The target is TsaE from Lentisphaerota, a protein that helps make the tRNA modification threonylcarbamoyladenosine. Its site spans a strand, nearby loops and a helical patch, mixing hydrophobic and charged side chains. The binder is a 63-residue minibinder. Every structure and binding effect here is computed, and none is measured.

Target sequence: MNIDRKLLSHSESETEAFAETLAKELPRGRVLTLDGDLGAGKTVFSRGFARGLGITEPVSSPTYTIIQEYPLPGGGMLYHLDLYRIACSASALAFGVDEFLDDPDSLALIEWPERIADIIPGDAIQVRIRHISDMEREISVTGNC

Starting binder: GDEEFEALRARVERLLDNPNDIEKVRAMIAELERVLREHPHSPHVKHVRVFLVQVEWALDDMQ

Backbone model:
């Protein structure tokens, strides 16, 4: 699937709505990478994305958690990965990160994807959030074909 | 099985929420290592490996 979308967002509500719409369109078995500076809106995006999947519990990334799992309505999982503490792909492969990314019944949302850049699937959907101005963020979504 | 794994997951989550007892952290590492050793074909193995890394990070921060 090939995706190329952009939004100039002026509020958290717009960011959440964009993420919610994207989540409703994605088939299972996909990996999404979420890239953005601290404070760019990654948490706001993740919240909207989870809502689009029907997840009602808060999405969080506790200090030591690598993978948070959220059961999806109708079966399968959302795996929310925070790779901040991961040094390299070899460390992630040692605990089997590939098994989470290869799950055909699930979706994976990955923060700090550069920590494992060489094992991110080539068809991963790339979400980037850029600070444009005090009130504006650019959210871009691109998928490989 | 699944009930035992969910109990283990809950214990790991509580430990990591406020890791303030280094002996409990070390005991959890030993338990997770034992689970991997004794149940290498469990469908939960990938999750237990993740738990082990997370608890080891907490131990590293306490030292």
């Amino acid at each position: 699937m090939n995706i190329d979308r952009k939004l100039l967002s002026h509020s958290e509500s717009e960011t959440e709505a964009f993420a919610e719409t994207l989540a409703k369109e994605l088939p299972r078995g996909r990996v999404l990478t979420l890239d953005g500076d601290l404070g760019a809106g990654k948490t706001v995006f993740s919240r909207g994305f989870a809502r689009g999947l029907g997840i009602t519990e808060p999405v969080s990334s506790p200090t030591y958690t690598i993978i948070q799992e959220y059961p999806l309505p109708g079966g399968g999982m959302l795996y929310h990965l925070d790779l901040y503490r991961i040094a390299c792909s070899a460390s992630a492969l040692a605990f089997g990160v590939d098994e989470f990314l290869d799950d055909p019944d699930s979706l994976a949302l990955i923060e700090w994807p550069e920590r494992i850049a060489d094992i991110i699937p080539g068809d991963a959907i790339q979400v980037r959030i850029r600070h444009i101005s005090d009130m504006e963020r650019e959210i871009s979504v691109t998928g490989n074909c | 099985g699944d009930e035992e794994f969910e109990a283990l997951r809950a214990r790991v989550e509580r430990l990591l929420d406020n890791p303030n007892d280094i002996e409990k952290v070390r005991a959890m590492i030993a338990e997770l290592e034992r689970v991997l050793r004794e149940h290498p074909h469990s469908p939960h193995v990938k999750h237990v490996r993740v738990f082990l890394v997370q608890v080891e990070w907490a131990l590293d921060d306490m030292q």

The binder meets the site mainly through helix 3. One end lies over the target's Phe95, Glu99 and Phe100, the middle crosses Ile66 and Ile67, and the other end reaches Tyr64 and Arg85. Each design is made from, and compared with, the best binder so far, called the template.

## Design 1: Q54R+D61E

If Q54R+D61E is made, the binder is predicted to bind far worse. In the template's helix 3, Gln54 hydrogen-bonds to the backbone of target Ile66, while Asp61 hydrogen-bonds to target Tyr64 and forms a salt bridge with Arg85. Both replacements are longer and may overshoot these partners, but the complex cannot be modelled reliably, and this design does not separate the swaps.

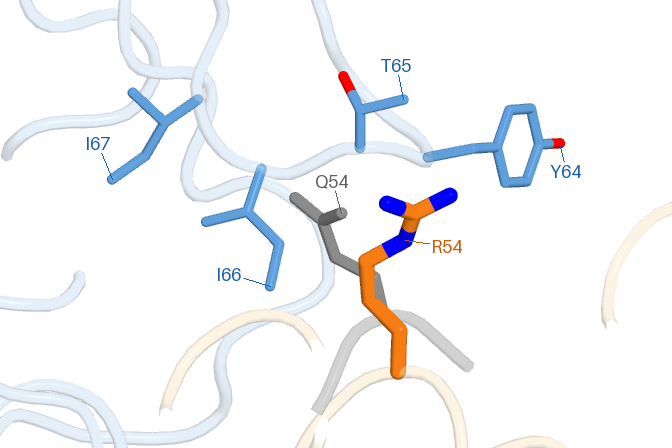
Q54R beside target Tyr64, Thr65, Ile66 and Ile67, with the old side chain gray, the new one orange and target residues blue. The close-ups each come from a single predicted structure, whose polar contacts are dashed; the discussion ignores those that don't recur across predictions.

## Design 2: K46P

K46P binding outlook: likely negative. Binder Lys46, early in helix 3, rests against target Glu99 and Phe100. Proline gives up the long, positively charged chain next to that glutamate, a plausible cost, although its own placement is uncertain.

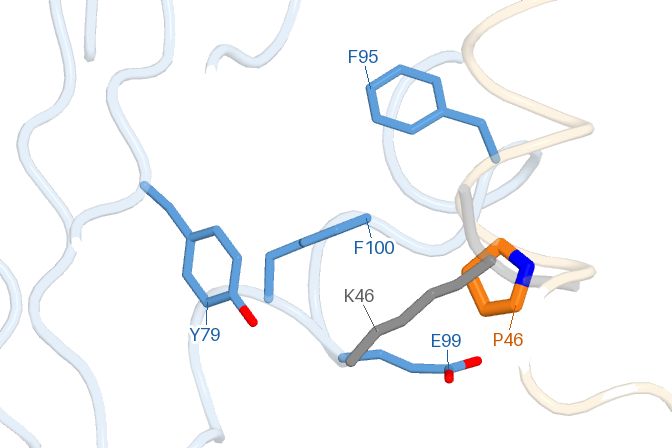
K46P near target Tyr79, Phe95, Glu99 and Phe100.

## Design 3: K46F

For this binder, K46F is predicted to hinder binding. A ring might seem a good neighbor for target Phe100, yet no dependable binding arrangement emerges. As with proline, losing lysine's charge beside target Glu99 may be the problem.

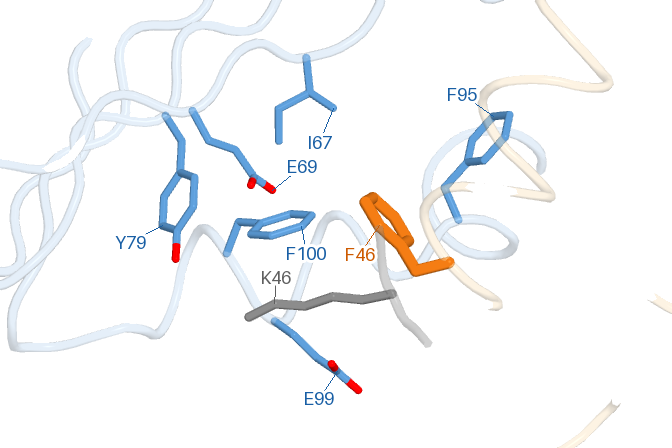
K46F among target Ile67, Glu69, Tyr79, Phe95, Glu99 and Phe100.

## Design 4: R49G+W57F

Let's talk about R49G+W57F. It is expected to hurt binding. In helix 3, Arg49 lies on target Phe95 and pairs with Glu99, while Trp57 covers target Tyr64, Ile66, Arg85 and Ile86. Glycine cannot keep the salt bridge and tends to loosen helices, and phenylalanine offers a smaller ring. The new contacts are uncertain, and neither swap can be blamed alone.

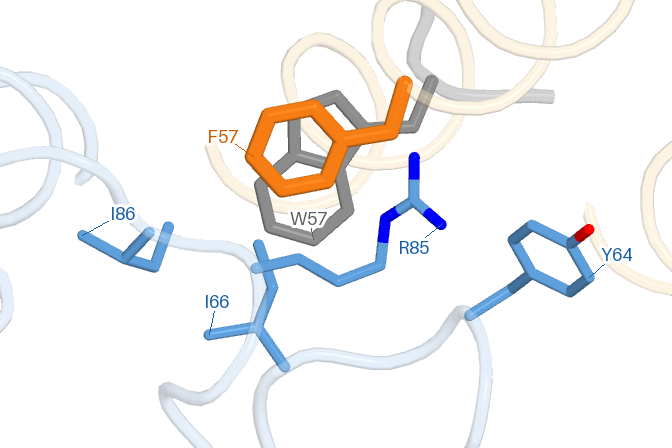
W57F facing target Tyr64, Ile66, Arg85 and Ile86.

## Design 5: W57L

Binding is modelled for W57L, and the result is a gain over the template. Leucine keeps tryptophan's contacts with target Tyr64, Ile66 and Arg85 but no longer reaches Ile86, and binder Val50 loses touch with Ile66. These losses do not explain the gain, though a compact, helix-favoring side chain may fit more easily. W57L is carried forward.

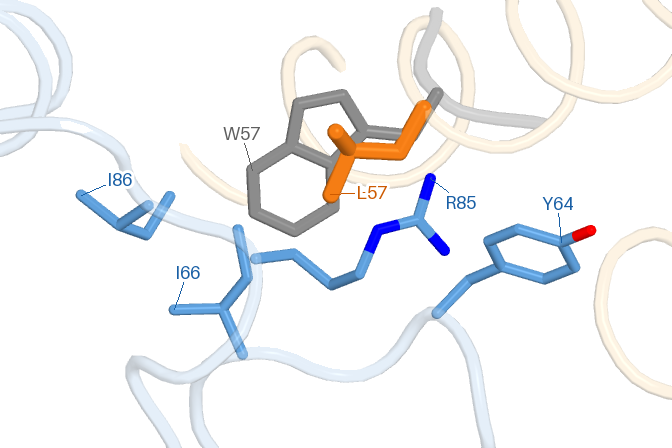
W57L facing target Tyr64, Ile66, Arg85 and Ile86.

## Design 6: Q54E

If Q54E is made, the binder is predicted to bind about equally well. In the current template, Gln54 lies along target Tyr64, Thr65 and Ile66 and hydrogen-bonds to the backbone of Ile66 and Ile67. The similarly shaped glutamate preserves all of this, which may explain the tie, although binder Leu57 slips off Tyr64. The template keeps glutamine.

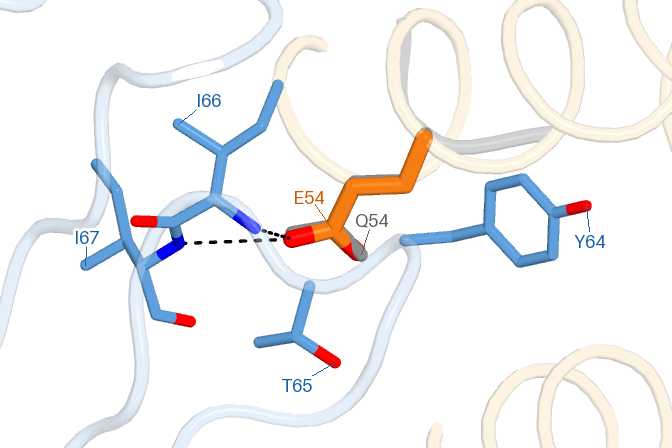
Q54E alongside target Tyr64, Thr65, Ile66 and Ile67.

## Design 7: K46E+Q54E

K46E+Q54E binding outlook: likely strongly negative. No trustworthy complex is obtained. Since Q54E alone is about neutral, suspicion falls on K46E, or on the two added acids together. Reversing the binder's charge next to target Glu99 probably introduces repulsion.

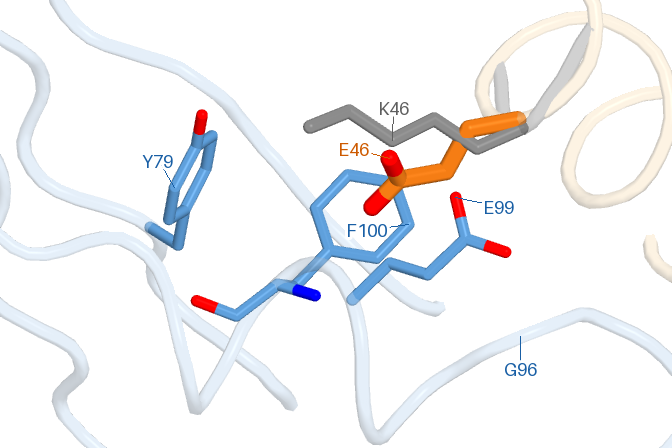
K46E laid onto the template's pose, near target Tyr79, Gly96, Glu99 and Phe100.

## Design 8: K46P

For this binder, now carrying Leu57, K46P is predicted to hinder binding. This time proline can be placed, and it touches target Glu99 and Phe100 as lysine does. Contact alone therefore seems insufficient, and lysine's charge or flexibility may matter.

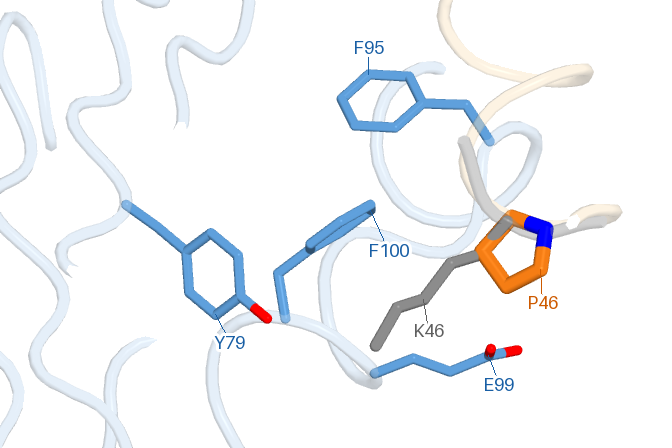
K46P near target Tyr79, Phe95, Glu99 and Phe100.

## Design 9: R49N

Let's talk about R49N. It hurts predicted binding. Asparagine still lies against target Phe95, but it is short and neutral, and arginine's salt bridge to target Glu99 disappears. That lost pairing is the likely cost, and it may also contribute in design 4.

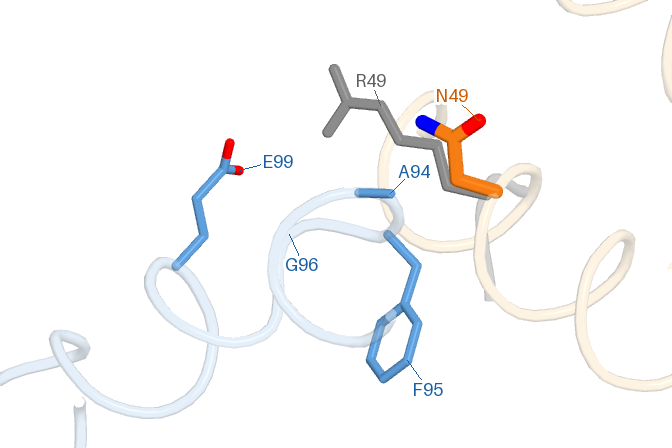
R49N beside target Ala94, Phe95, Gly96 and Glu99.

## Design 10: H47M+V53A

Binding is computed for H47M+V53A, and the result is a large gain over the template. In helix 3, Met47 trades histidine's hydrogen bond to target Glu69 for packing against it, and stays on Phe100. Ala53 keeps valine's contact with target Phe95 but drops Ile66.

Other binder residues adjust. Lys46 leaves target Glu99 for a hydrogen bond to Tyr79 and a salt bridge with Asp103, Arg9 settles against Glu69, and Val50 comes off Phe95. The new lysine interactions may underlie the gain, but neither swap can be credited separately. Both are carried forward.

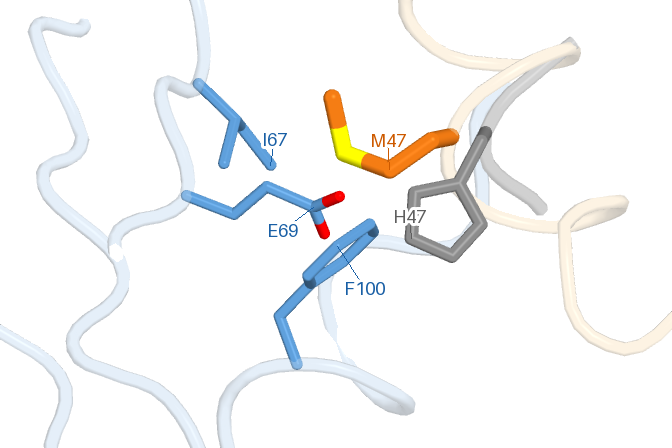
H47M next to target Ile67, Glu69 and Phe100.

## Design 11: D61S

If D61S is made, the binder is expected to bind far worse. Asp61, near the end of helix 3, engages target Tyr64 and Arg85. Serine is shorter and cannot form the salt bridge, so this end may lose its anchor, though the model leaves the new arrangement unresolved.

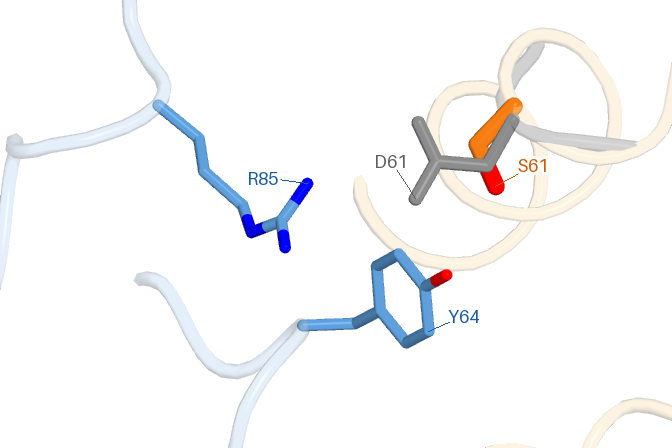
D61S laid onto the template's pose, beside target Tyr64 and Arg85.

## Design 12: M47L

M47L binding outlook: likely strongly negative. Leucine keeps contact with target Glu69 and picks up Ile67 but loses Phe100, and binder Arg9 stops packing against Glu69. Methionine's longer, unbranched chain may reach Phe100 in a way leucine cannot, so hydrophobicity alone seems inadequate.

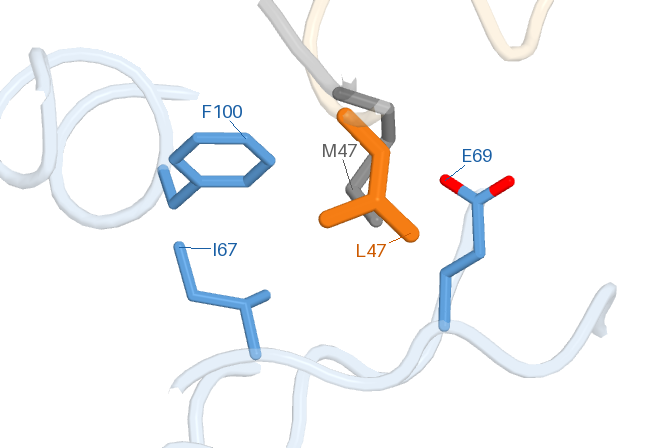
M47L next to target Ile67, Glu69 and Phe100.

## Design 13: A58V

For this binder, A58V hinders modelled binding. Both alanine and valine touch target Tyr64 from late in helix 3, but with valine present, binder Gln54 loses its contact with that residue. The branched side chain may crowd a snug spot.

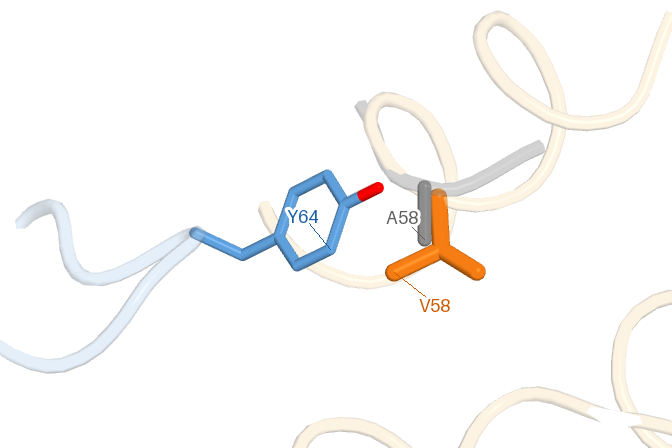
A58V against target Tyr64.

## Design 14: A53M+A58M

Let's talk about A53M+A58M. It is predicted to hurt binding. Met53 and Met58 keep the alanines' target partners, Phe95 and Tyr64 respectively, and binder Val50 regains Phe95. However, binder Leu16 parts from Tyr64, and Leu57 from Arg85. Extra bulk at either position may prop the surfaces apart.

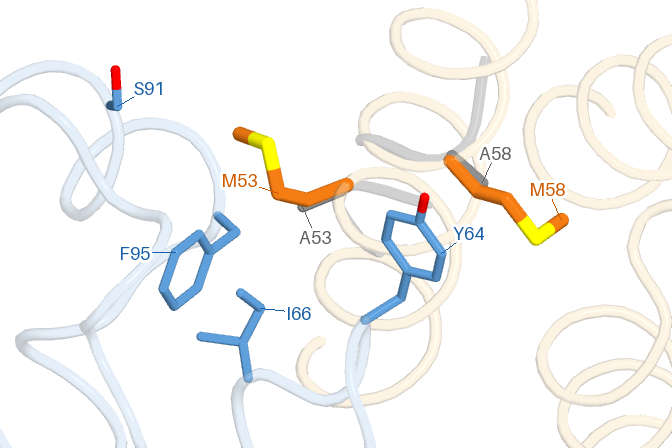
A53M+A58M with target Tyr64, Ile66, Ser91 and Phe95.

## Design 15: D61E

Binding is modelled for D61E, and the result is a large loss relative to the template. Glutamate retains the charge, yet the binder finds no convincing placement. Aspartate's exact length probably matters for meeting target Tyr64 and Arg85 together. This swap could also account for much of the loss in design 1.

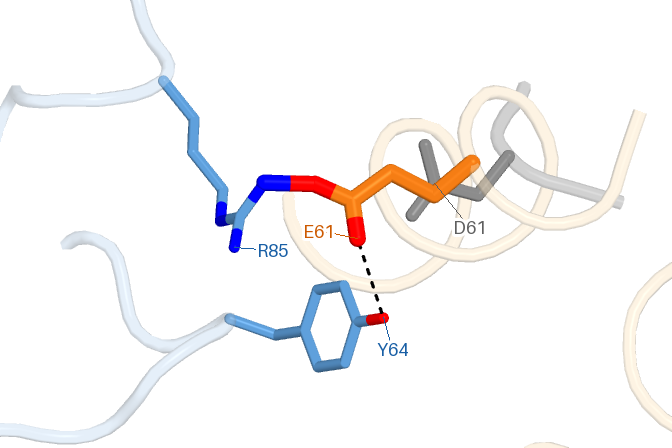
D61E beside target Tyr64 and Arg85.

## Design 16: A53I+L57I

If A53I+L57I is made, the binder is predicted to bind worse. Ile53 adds target Ile66 to its Phe95 contact, while Ile57 exchanges target Ile66 for Tyr64 and keeps Arg85. Binder Val50 regains Phe95, and Arg9 loses its packing on Glu69. These mixed changes give no clear cause, though both swaps put a beta-branched residue where a better helix former stood.

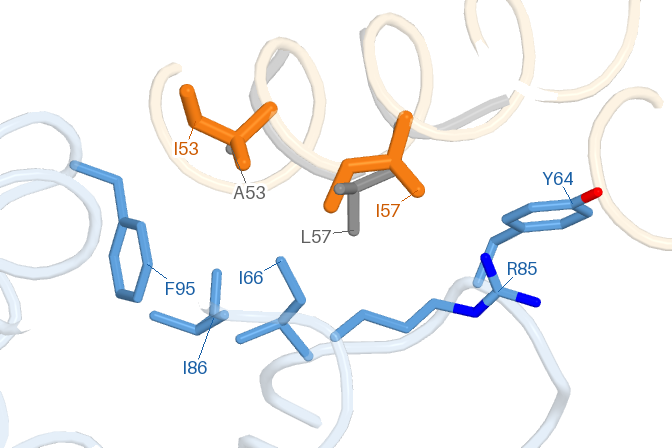
A53I+L57I with target Tyr64, Ile66, Arg85, Ile86 and Phe95.

## Design 17: F5Y

F5Y binding outlook: likely positive. Phe5, in the binder's helix 1, only grazes target Glu69, whereas tyrosine hydrogen-bonds to it. Binder Lys46 also regains contact with target Glu99, while Arg9 no longer rests on Glu69. The added hydroxyl probably helps by giving the carboxylate a donor, which Met47 cannot supply. F5Y is kept.

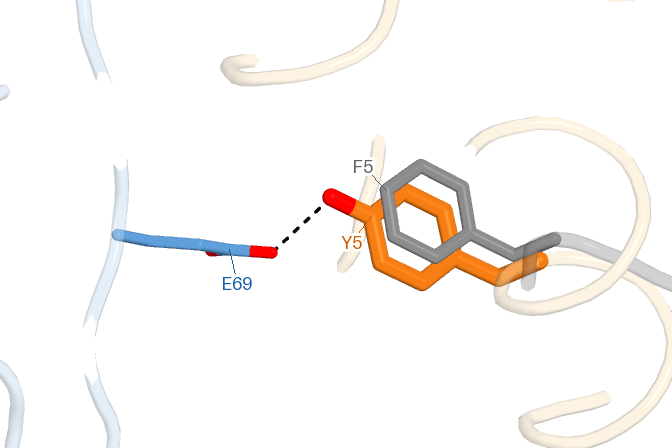
F5Y beside target Glu69.

## The resulting binder

The best design is W57L+H47M+V53A+F5Y. It is predicted to bind far better than the starting binder, and its interface is modelled with confidence.

Final binder: GDEEYEALRARVERLLDNPNDIEKVRAMIAELERVLREHPHSPHVKMVRVFLAQVELALDDMQ

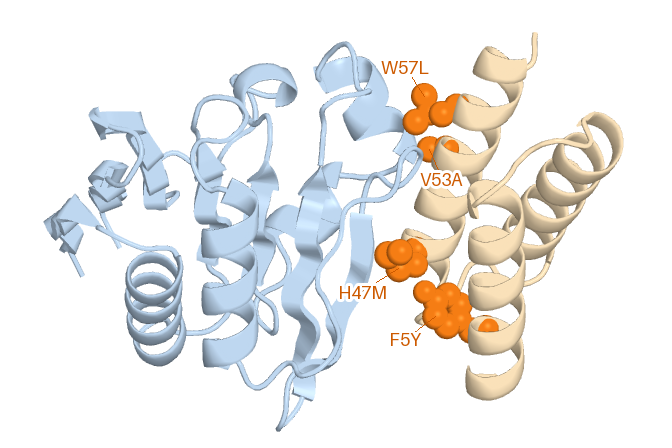
The whole final complex, with the target pale blue, the binder pale orange and side chains that differ from the start as orange spheres.

## What the target wants

The predictions favor a helix with a compact hydrophobic middle and matched charges at its ends. At one end, long positive side chains suit the target's acids, with binder Lys46 pairing with Asp103 and Arg49 with Glu99. At the other, binder position 61 needs aspartate to meet target Tyr64 and Arg85.

Between them, flexible Met47 reaches target Phe100, the unvaried Val50 lies on Ile67 and Phe100, and medium-sized Leu57 meets Ile66 and Arg85. Alanine is favored at binder position 58 and apparently at 53, although that position is only tested in paired swaps. Position 54 takes glutamine or glutamate to hydrogen-bond with the target backbone. From outside this helix, binder Tyr5 offers a donor to target Glu69, while Leu16 and Pro19 rest against Tyr64.

The predictions argue against removing or reversing the positive charges, replacing Met47 with leucine, adding bulk at the alanines, and either shortening or lengthening Asp61.